# Antibody Fv design against a Clostridium botulinum mobilization protein

The surface covered by the starting Fv consisted of two helical stretches of a Clostridium botulinum mobilization protein and the short loop between them. All structures and binding outcomes described here were computed, not measured.

Target sequence: MCTNLTKTCVFRVSEKEKKDINKKAESNNLKPSEYLRKKVLEPNMNTINDLLDLRELYIKENIDITFLNKVIADLLNLQK

Starting Fv: VH: QVQLKESGPGLVAPSQSLSITCTVSGLSLTKSDFNWVRQPPGKGLEWLGMILRGGTTDYNSTLKSRLSISKDNSKSQIFLKMNSLQTIDDARYYCVRSNEYLQQLDYWGQGTLVTVSA VL: QAVVTQESALTTSPGETVTLTCRSSTGPIDEYNLPNWVQEKPDHLFTGLIGATSNRVPGVPARFSGSLIGDKAALTITGAQTEDEAIYFCALIINNHWVFGGGTKLTVL

Backbone model:
């Protein structure tokens, strides 16, 4: 998706927190700002997409998806 | 803006096959699930089946032997085929999007009326 | 052979609160049934209102809310408007398949 990012959010962190954020961003091949934006706005989307792939497999194999639907919904609500 | 538009034959002779196309705009077929639903005249709604974002299909158990759902992601089209139509299959047929996350049945087409008569 | 049952008709007045209910023949409705509420207006205009029990579809007025009340799913319209006159269907996931209720005709006088 091509999105025009025109606004800035600023917050303060300790030196240790900054180092931790930078390390986590590097481990994900992201700039710190990209990493933070992803974690704040779209947390657990990789996990949710994996669960959606699993749900599709369950439907294909005629396995009850009731609890999987709830887990996906709960994860989306926590990200709210 | 999201739009779903069904296009079908209108009249179908008994024992013939029905083919309906749902043309989708404003949504990617690779990121949404879709359902077919019908409403017989003066009656309620009946779920026919679904096709998931990855192409997996599932069907109403009583109609499964007569139904086939498929899609073409590049054309943004979803297809319903139903065999061996009888007058009990008279209905308005709807294409319905379900949000893949919460399974909300949020976007509905206008439906296309199908009448089975000689 | 699950049957989903709704009131056939309800009447309310502008500004009043009305609750529509949805019951399943298979047992108590819970969040695992992913209760949905859909509105039908003339001519055959369907729009989704609520899914997964209480999650309002974007753009739906805040006066529409969904809940579980006892063994039933419920749609509550707080402060009904004349434009809310419509047929309302509930839909449930039962054994991985959608099952629709018979619909409730809401009249707003």
């Amino acid at each position: 998706m091509c999105t025009n990012l025109t606004k800035t959010c600023v917050f303060r962190v300790s030196e240790k927190e900054k180092k931790d954020i930078n390390k986590k961003a590097e481990s994900n091949n992201l700039k710190p700002s990209e990493y933070l934006r992803k974690k704040v706005l779209e947390p657990n989307m990789n996990t949710i997409n994996d669960l959606l792939d699993l749900r599709e497999l369950y439907i294909k194999e005629n396995i009850d998806i009731t609890f999987l639907n709830k887990v996906i919904a709960d994860l989306l609500n926590l990200q709210k | 803006q999201v739009q779903l538009k069904e296009s079908g034959p209108g009249l179908v002779a008994p024992s013939q096959s029905l083919s309906i196309t749902c043309t989708v705009s404003g949504l990617s077929l690779t990121k949404s699930d879709f359902n077919w639903v019908r409403q017989p005249p003066g009656k309620g709604l009946e779920w026919l089946g679904m096709i998931l974002r990855g192409g997996t299909t599932d069907y109403n158990s009583t109609l499964k032997s007569r139904l086939s759902i498929s899609k073409d992601n590049s054309k943004s089209q979803i297809f319903l085929k139903m065999n061996s139509l009888q007058t009990i299959d008279d209905a308005r047929y709807y294409c319905v999007r379900s949000n893949e996350y919460l399974q909300q049945l949020d976007y509905w087409g206008q439906g296309t009326l199908v009448t089975v008569s000689a | 052979q699950a049957v989903v049952t709704q009131e056939s008709a309800l009447t309310t007045s502008p500004g009043e609160t009305v609750t529509l209910t949805c019951r399943s023949s298979t047992g108590p409705i819970d969040e695992y049934n992913l209760p949905n509420w859909v509105q039908e207006k003339p001519d055959h205009l369907f729009t989704g209102l609520i899914g997964a029990t209480s999650n309002r579809v974007p753009g739906v007025p805040a006066r529409f809310s969904g809940s579980l009340i006892g063994d039933k799913a419920a749609l509550t319209i707080t402060g009904a408007q004349t434009e809310d006159e419509a047929i309302y269907f509930c839909a449930l996931i039962i054994n991985n398949h959608w099952v629709f209720g018979g619909g409730t005709k809401l009249t707003v006088l």

Numbering is sequential along each chain, with H: marking the heavy chain, L: the light chain and no prefix the target. The heavy chain lay mainly along the stretch from Met45 to Lys60, where hydrophobic Leu52 and Ile59 flank acidic Asp53 and Glu56. The light chain covered Ile63 to Lys70. Each substitution was made in the best design so far, called the template.

Trial 1. H:Gly54Arg replaced a CDR-H2 glycine whose backbone hydrogen-bonded to Glu56. Predicted binding was essentially unaltered. The arginine kept that bond, packed against Asp53 and Glu56, and formed a salt bridge with Asp53. A positive charge suits this acidic patch, but the gain may have been offset by losing glycine's backbone freedom.

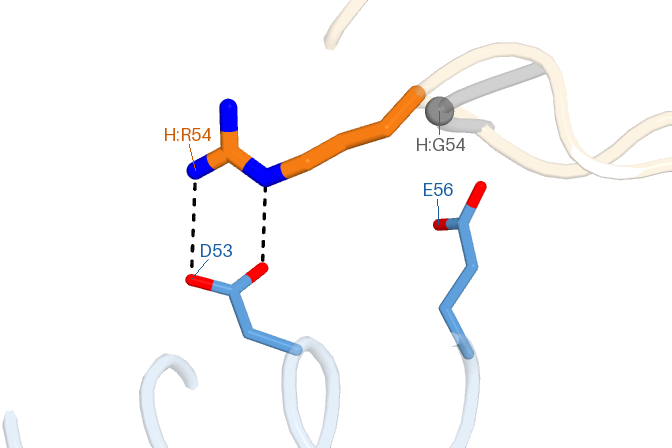
H:Gly54Arg beside Asp53 and Glu56, with the old side chain in gray, the new one in orange and target residues in blue. Each close-up shows one of several predicted models, with close polar atoms joined by dashes; the discussion ignores those that don't recur across predictions.

Trial 2. H:Gln104Met changed a CDR-H3 residue that had no persistent contact with the target. The variant roughly matched the template in predicted binding. Methionine made no lasting contact either, so its hydrophobic side chain presumably had nothing on the target to bury against.

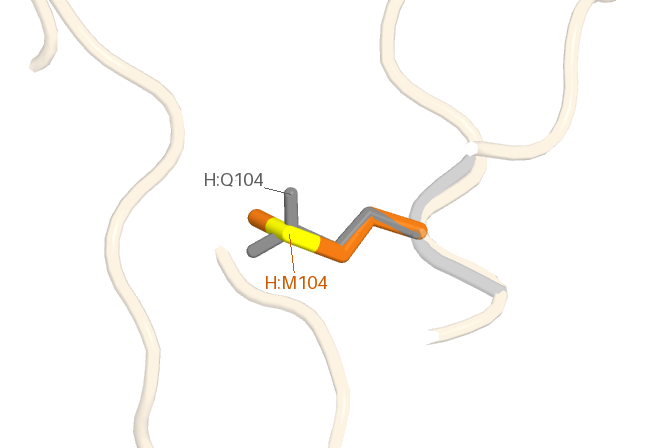
H:Gln104Met, with no target residue near enough to be drawn.

Trial 3. H:Leu102Phe enlarged a CDR-H3 side chain that rested against Leu76. When it was modeled, the stability of the complex was about the same. The phenylalanine could not be placed reliably, so whether its ring reached Leu76 remained unknown.

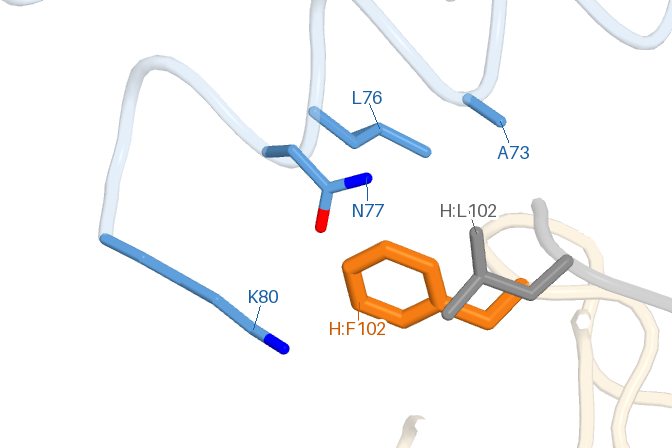
H:Leu102Phe with Ala73, Leu76, Asn77 and Lys80.

Trial 4. H:Glu100Pro replaced a CDR-H3 glutamate that lay against Leu52. The substitution was predicted to make the binder superior to the template, and the variant became the new template. Proline also packed on Leu52. Elsewhere H:Thr56 gained contact with Ile59, while H:Met50 lost Ile59, H:Leu102 lost Leu76, and H:Gly55 lost its backbone hydrogen bond to Glu56. These contacts alone did not explain the gain. Plausibly, a nonpolar ring suited the leucine better than a carboxylate did, and it may also have stiffened the loop.

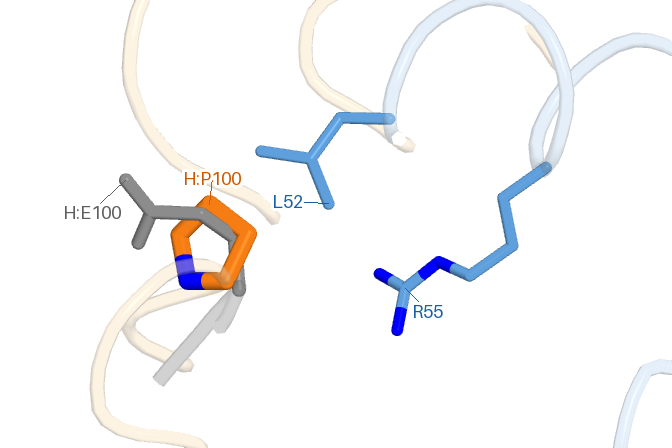
H:Glu100Pro with Leu52 and Arg55.

Trial 5. H:Gly54Arg was tried on the proline-containing template, where the glycine still made its backbone hydrogen bond to Glu56. The modeled binder held the target about as firmly as before. Arginine again kept the bond, touched both acidic residues and paired with Asp53, suggesting that the CDR-H3 change had not shifted the balance here.

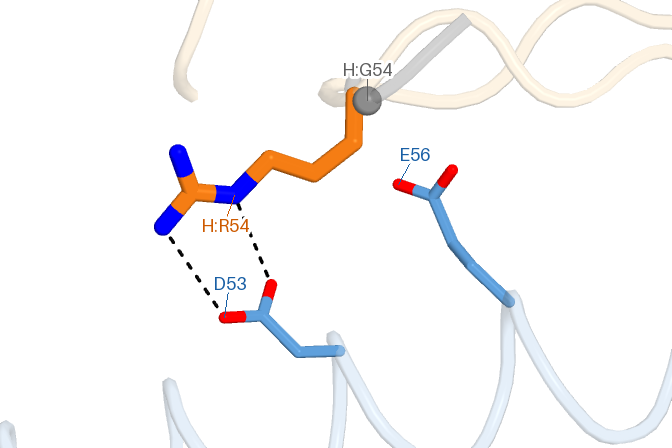
H:Gly54Arg with Asp53 and Glu56.

Trial 6. L:Tyr32Asp exchanged a CDR-L1 aromatic ring, which leaned on Lys70, for a short acidic side chain. Per the model, affinity probably changed little. The aspartate packed against Thr66 and formed no salt bridge with Lys70, while H:Met50 regained Ile59. The ring therefore appeared dispensable.

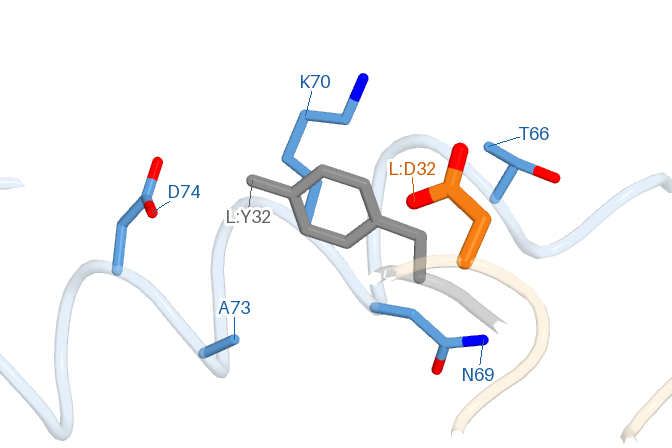
L:Tyr32Asp with Thr66, Asn69, Lys70, Ala73 and Asp74.

Trial 7. H:Thr56Val altered a CDR-H2 residue that hydrogen-bonded to Glu56 through both backbone and side chain, and packed against Glu56, Ile59 and Lys60. The model returned much the same binding. Valine, similar in shape but without a hydroxyl, lost only the side-chain bond, and H:Met50 touched Ile59 again. Shape and the backbone bond seemed to matter more than the hydroxyl.

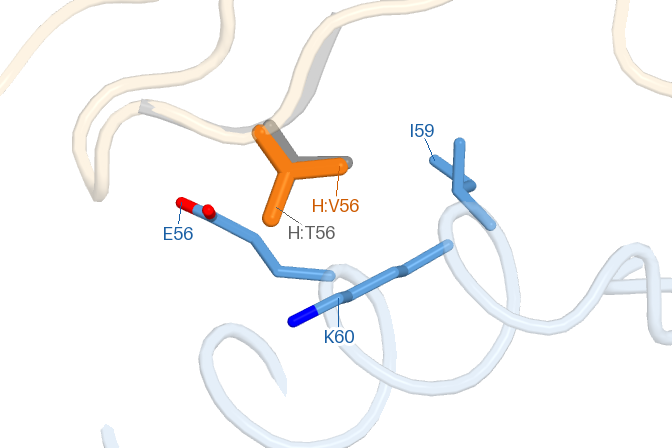
H:Thr56Val with Glu56, Ile59 and Lys60.

Trial 8. H:Thr57Pro changed a CDR-H2 residue that only grazed Ile59. Its predicted standing was level with the template. Proline had no lasting target contact. H:Gly55 recovered its bond to Glu56 and H:Thr56 lost contact with Ile59, small shifts that may have canceled out.

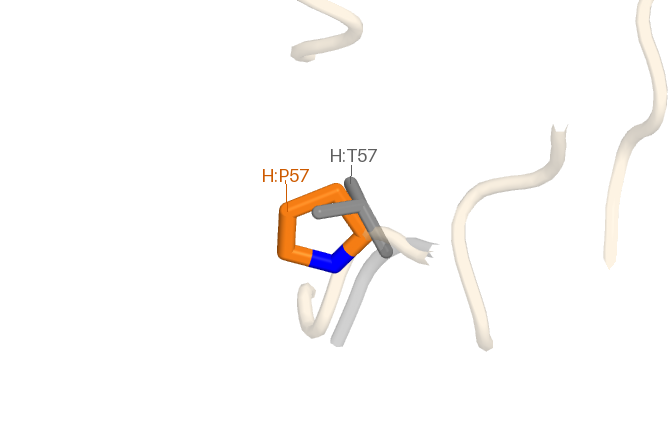
H:Thr57Pro, with no target residue close enough to appear.

Trial 9. H:Arg53Ser shortened a CDR-H2 side chain that formed a salt bridge with Asp53, packed on Leu52 and hydrogen-bonded to the side chain and backbone of Asn49. The arginine's own backbone bonded to Glu56. In the model, the complex was destabilized. No dependable pose emerged for the serine, but such a short, neutral residue would be unlikely to replace either the arginine's reach or its charge.

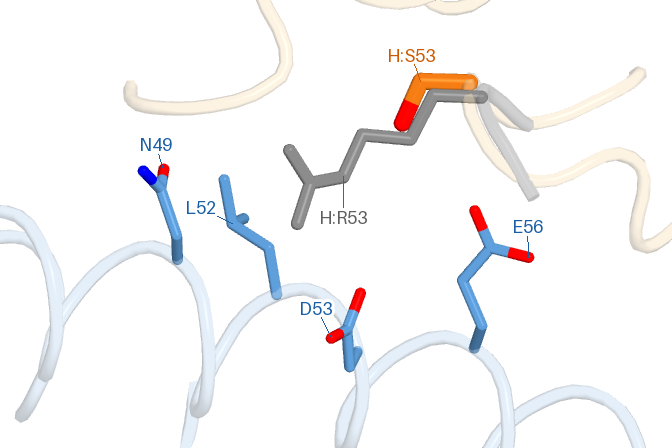
H:Arg53Ser with Asn49, Leu52, Asp53 and Glu56.

Trial 10. H:Gly54Ser added a small polar side chain to the glycine whose backbone bonded to Glu56. The variant was predicted to be inferior to the template as a binder. Its pose was uncertain, so the cause could only be inferred. A side chain here may strain the loop, and serine, unlike arginine, could not repay that cost with a salt bridge.

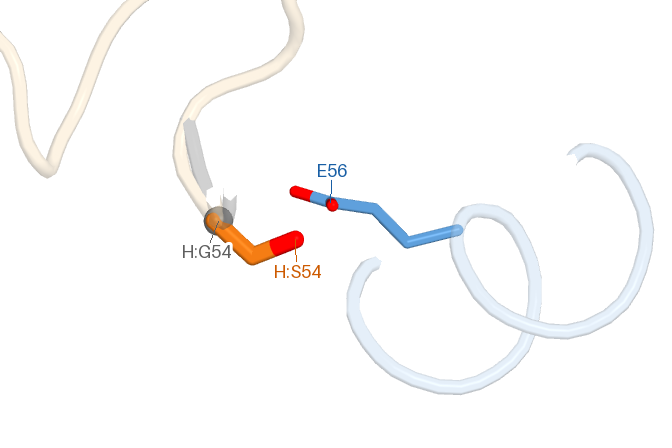
H:Gly54Ser laid onto the template's pose, with Glu56.

Trial 11. H:Gly54Glu put a negative charge at the same position, where glycine had contacted Glu56 through its backbone. The binder was predicted to hold the target less firmly. The glutamate could not be positioned with confidence. Repulsion from Asp53 and Glu56 may have added to the cost of losing glycine, although the serine result suggested that charge was not the whole explanation.

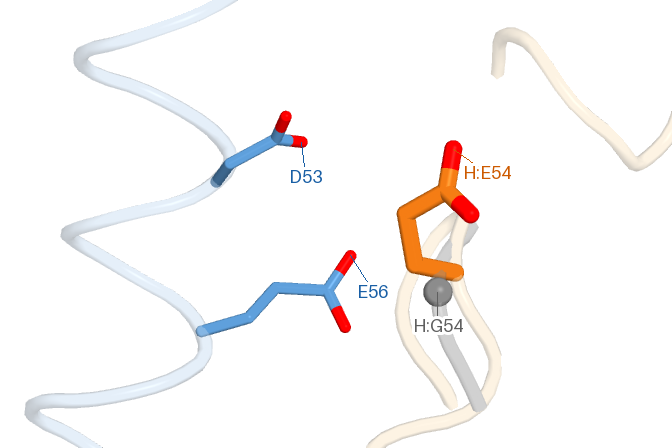
H:Gly54Glu with Asp53 and Glu56.

Trial 12. L:Tyr32Gly removed the CDR-L1 side chain that lay against Lys70. Per the model, affinity probably rose by a large margin, and this variant became the template. The glycine backbone hydrogen-bonded to Asn69. L:Ile93 gained packing on Ile65, H:Met50 regained Ile59 and H:Gly55 bonded to Glu56 again, while H:Thr56 lost Ile59. Since aspartate had brought no gain, removing the ring was apparently not enough. Glycine's minimal size or its flexibility likely let the loop settle against the helix.

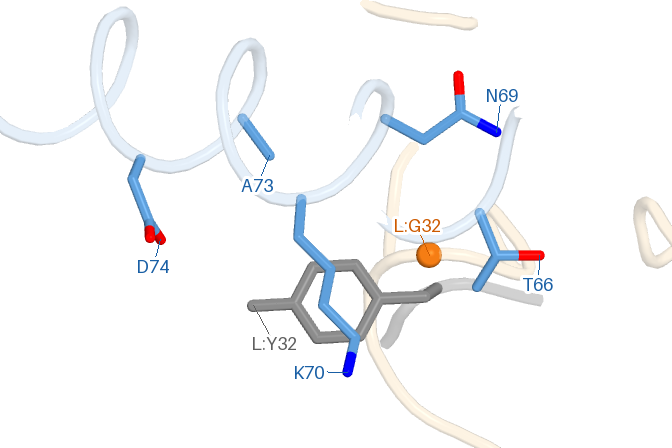
L:Tyr32Gly with Thr66, Asn69, Lys70, Ala73 and Asp74.

Trial 13. H:Gly54Arg was tested on the new template, in which the glycine's backbone still bonded to Glu56. Computed binding was again about unchanged. Arginine retained that bond, packed on Glu56 and formed the Asp53 salt bridge. H:Tyr101 gained Leu76, but its packing on Asn49 disappeared, as did the hydrogen bond from H:Arg53 to that side chain. The added charge appeared to bring a trade of contacts with no net benefit.

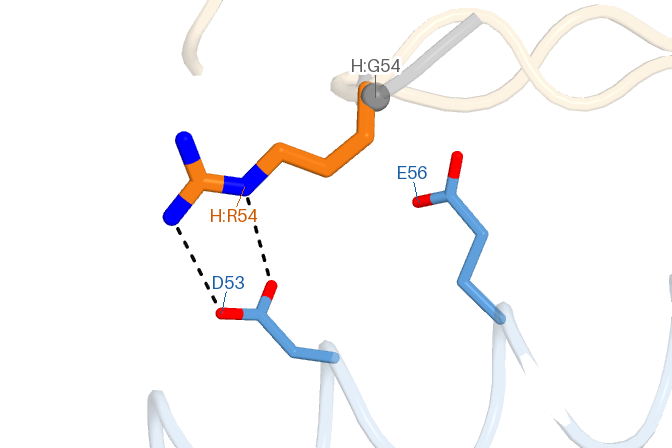
H:Gly54Arg in the L:Gly32 background, with Asp53 and Glu56.

Trial 14. L:Glu31Asp shortened an acidic CDR-L1 residue that by then only brushed Lys70. The variant ranked alongside the template in predicted binding. Aspartate's contact with Lys70 was equally faint, so side-chain length probably counted for little at this peripheral position.

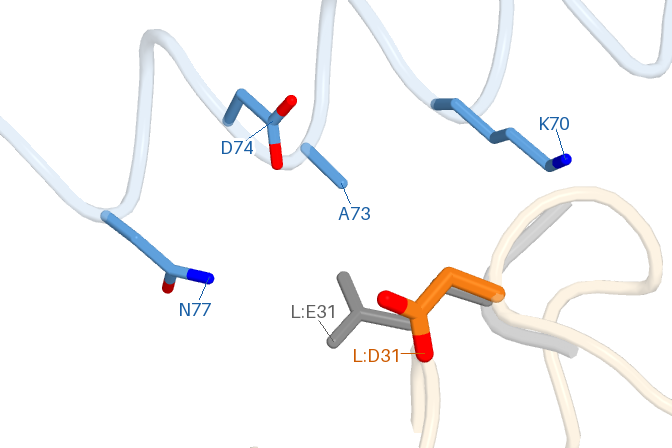
L:Glu31Asp with Lys70, Ala73, Asp74 and Asn77.

Trial 15. L:Asp30Thr neutralized a CDR-L1 residue that packed against Lys70 and formed a salt bridge with it. The modeled complex was largely unaffected. Threonine kept no consistent contact with the target. The salt bridge may have been worth little because water competes well for exposed charges.

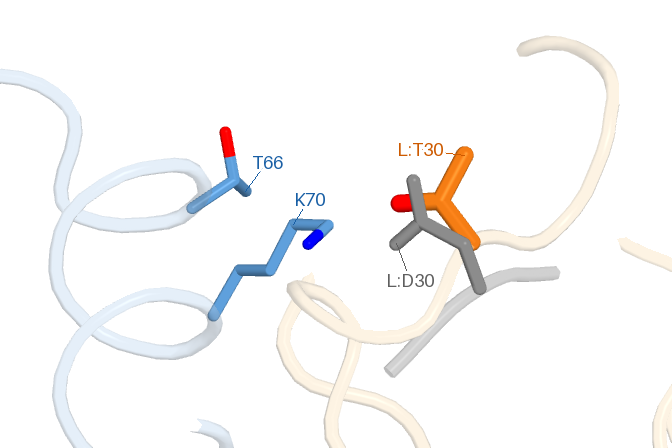
L:Asp30Thr with Thr66 and Lys70.

Trial 16. H:Asp58Ser replaced a CDR-H2 aspartate that sat against Ile59. The expected binding was on par with the template's. Serine scarcely reached Ile59. Neither polar side chain is a natural partner for isoleucine, so little was presumably lost.

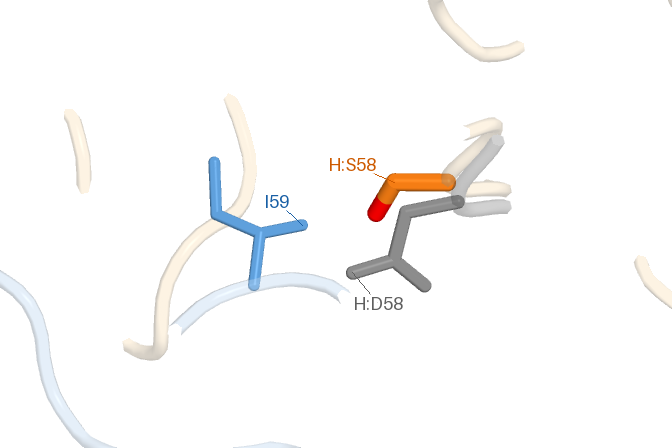
H:Asp58Ser with Ile59.

Trial 17. H:Gly55Leu added a bulky hydrophobic side chain to a CDR-H2 glycine whose backbone hydrogen-bonded to Glu56. The binder was predicted to hold the target about as firmly. Leucine preserved the bond but added no packing, while H:Leu52 lost Ile59 and H:Arg53 lost its bond to the Asn49 side chain. The position seemed to tolerate bulk without offering it a partner.

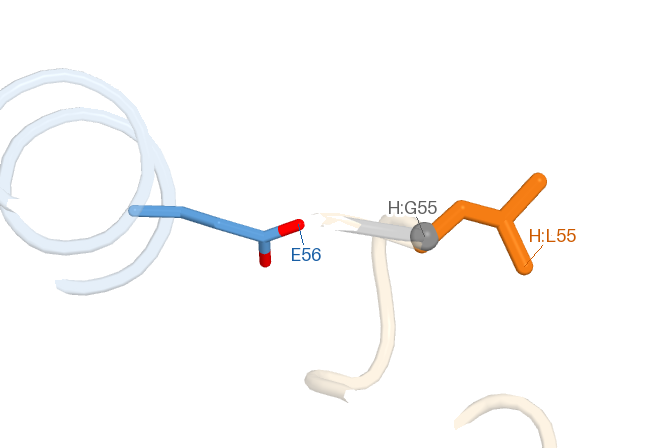
H:Gly55Leu with Glu56.

The best design overall came from trial 12 and carried H:Glu100Pro + L:Tyr32Gly. Its predicted binding was far better than that of the starting Fv, and its interface was modeled with moderate confidence.

Final Fv: VH: QVQLKESGPGLVAPSQSLSITCTVSGLSLTKSDFNWVRQPPGKGLEWLGMILRGGTTDYNSTLKSRLSISKDNSKSQIFLKMNSLQTIDDARYYCVRSNPYLQQLDYWGQGTLVTVSA VL: QAVVTQESALTTSPGETVTLTCRSSTGPIDEGNLPNWVQEKPDHLFTGLIGATSNRVPGVPARFSGSLIGDKAALTITGAQTEDEAIYFCALIINNHWVFGGGTKLTVL

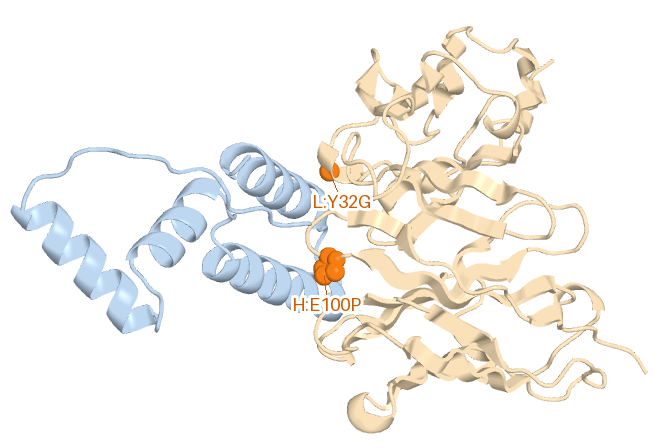
The whole final complex, with the target in pale blue, the binder in pale orange and the side chains that differ from the start as orange spheres.

Along the first helical stretch, the predictions favored a long, positively charged side chain at H:53, where arginine spanned Asn49, Leu52 and Asp53. They also favored proline over glutamate at H:100, against Leu52. The backbone of H:54 to H:56 hydrogen-bonded to Glu56, with glycine or arginine acceptable at H:54 and threonine or valine at H:56. Other contacts were present but never tested by substitution: H:Tyr101 covered Met45, Ile48, Asn49 and Leu52, H:Met50 and H:Leu52 packed on Ile59, and H:Asp33 and H:Gln103 engaged Arg55.

On the light-chain side, the strongest predicted preference was for glycine at L:32, with its backbone bonded to Asn69. It was accompanied by untested contacts from L:Leu34 to Asn69, L:Ile93 to Ile65, L:Asn96 to the backbone of Ile63 and Ile65, and L:Asn55 to Lys80.

The predictions argued against serine at H:53, serine or glutamate at H:54, and tyrosine or aspartate in place of glycine at L:32. Adding a salt bridge to Asp53 or removing the one to Lys70 made little difference. Overall, the models favored keeping the arginine anchor, nonpolar contact with the target's Leu52, and close backbone approach to both helices.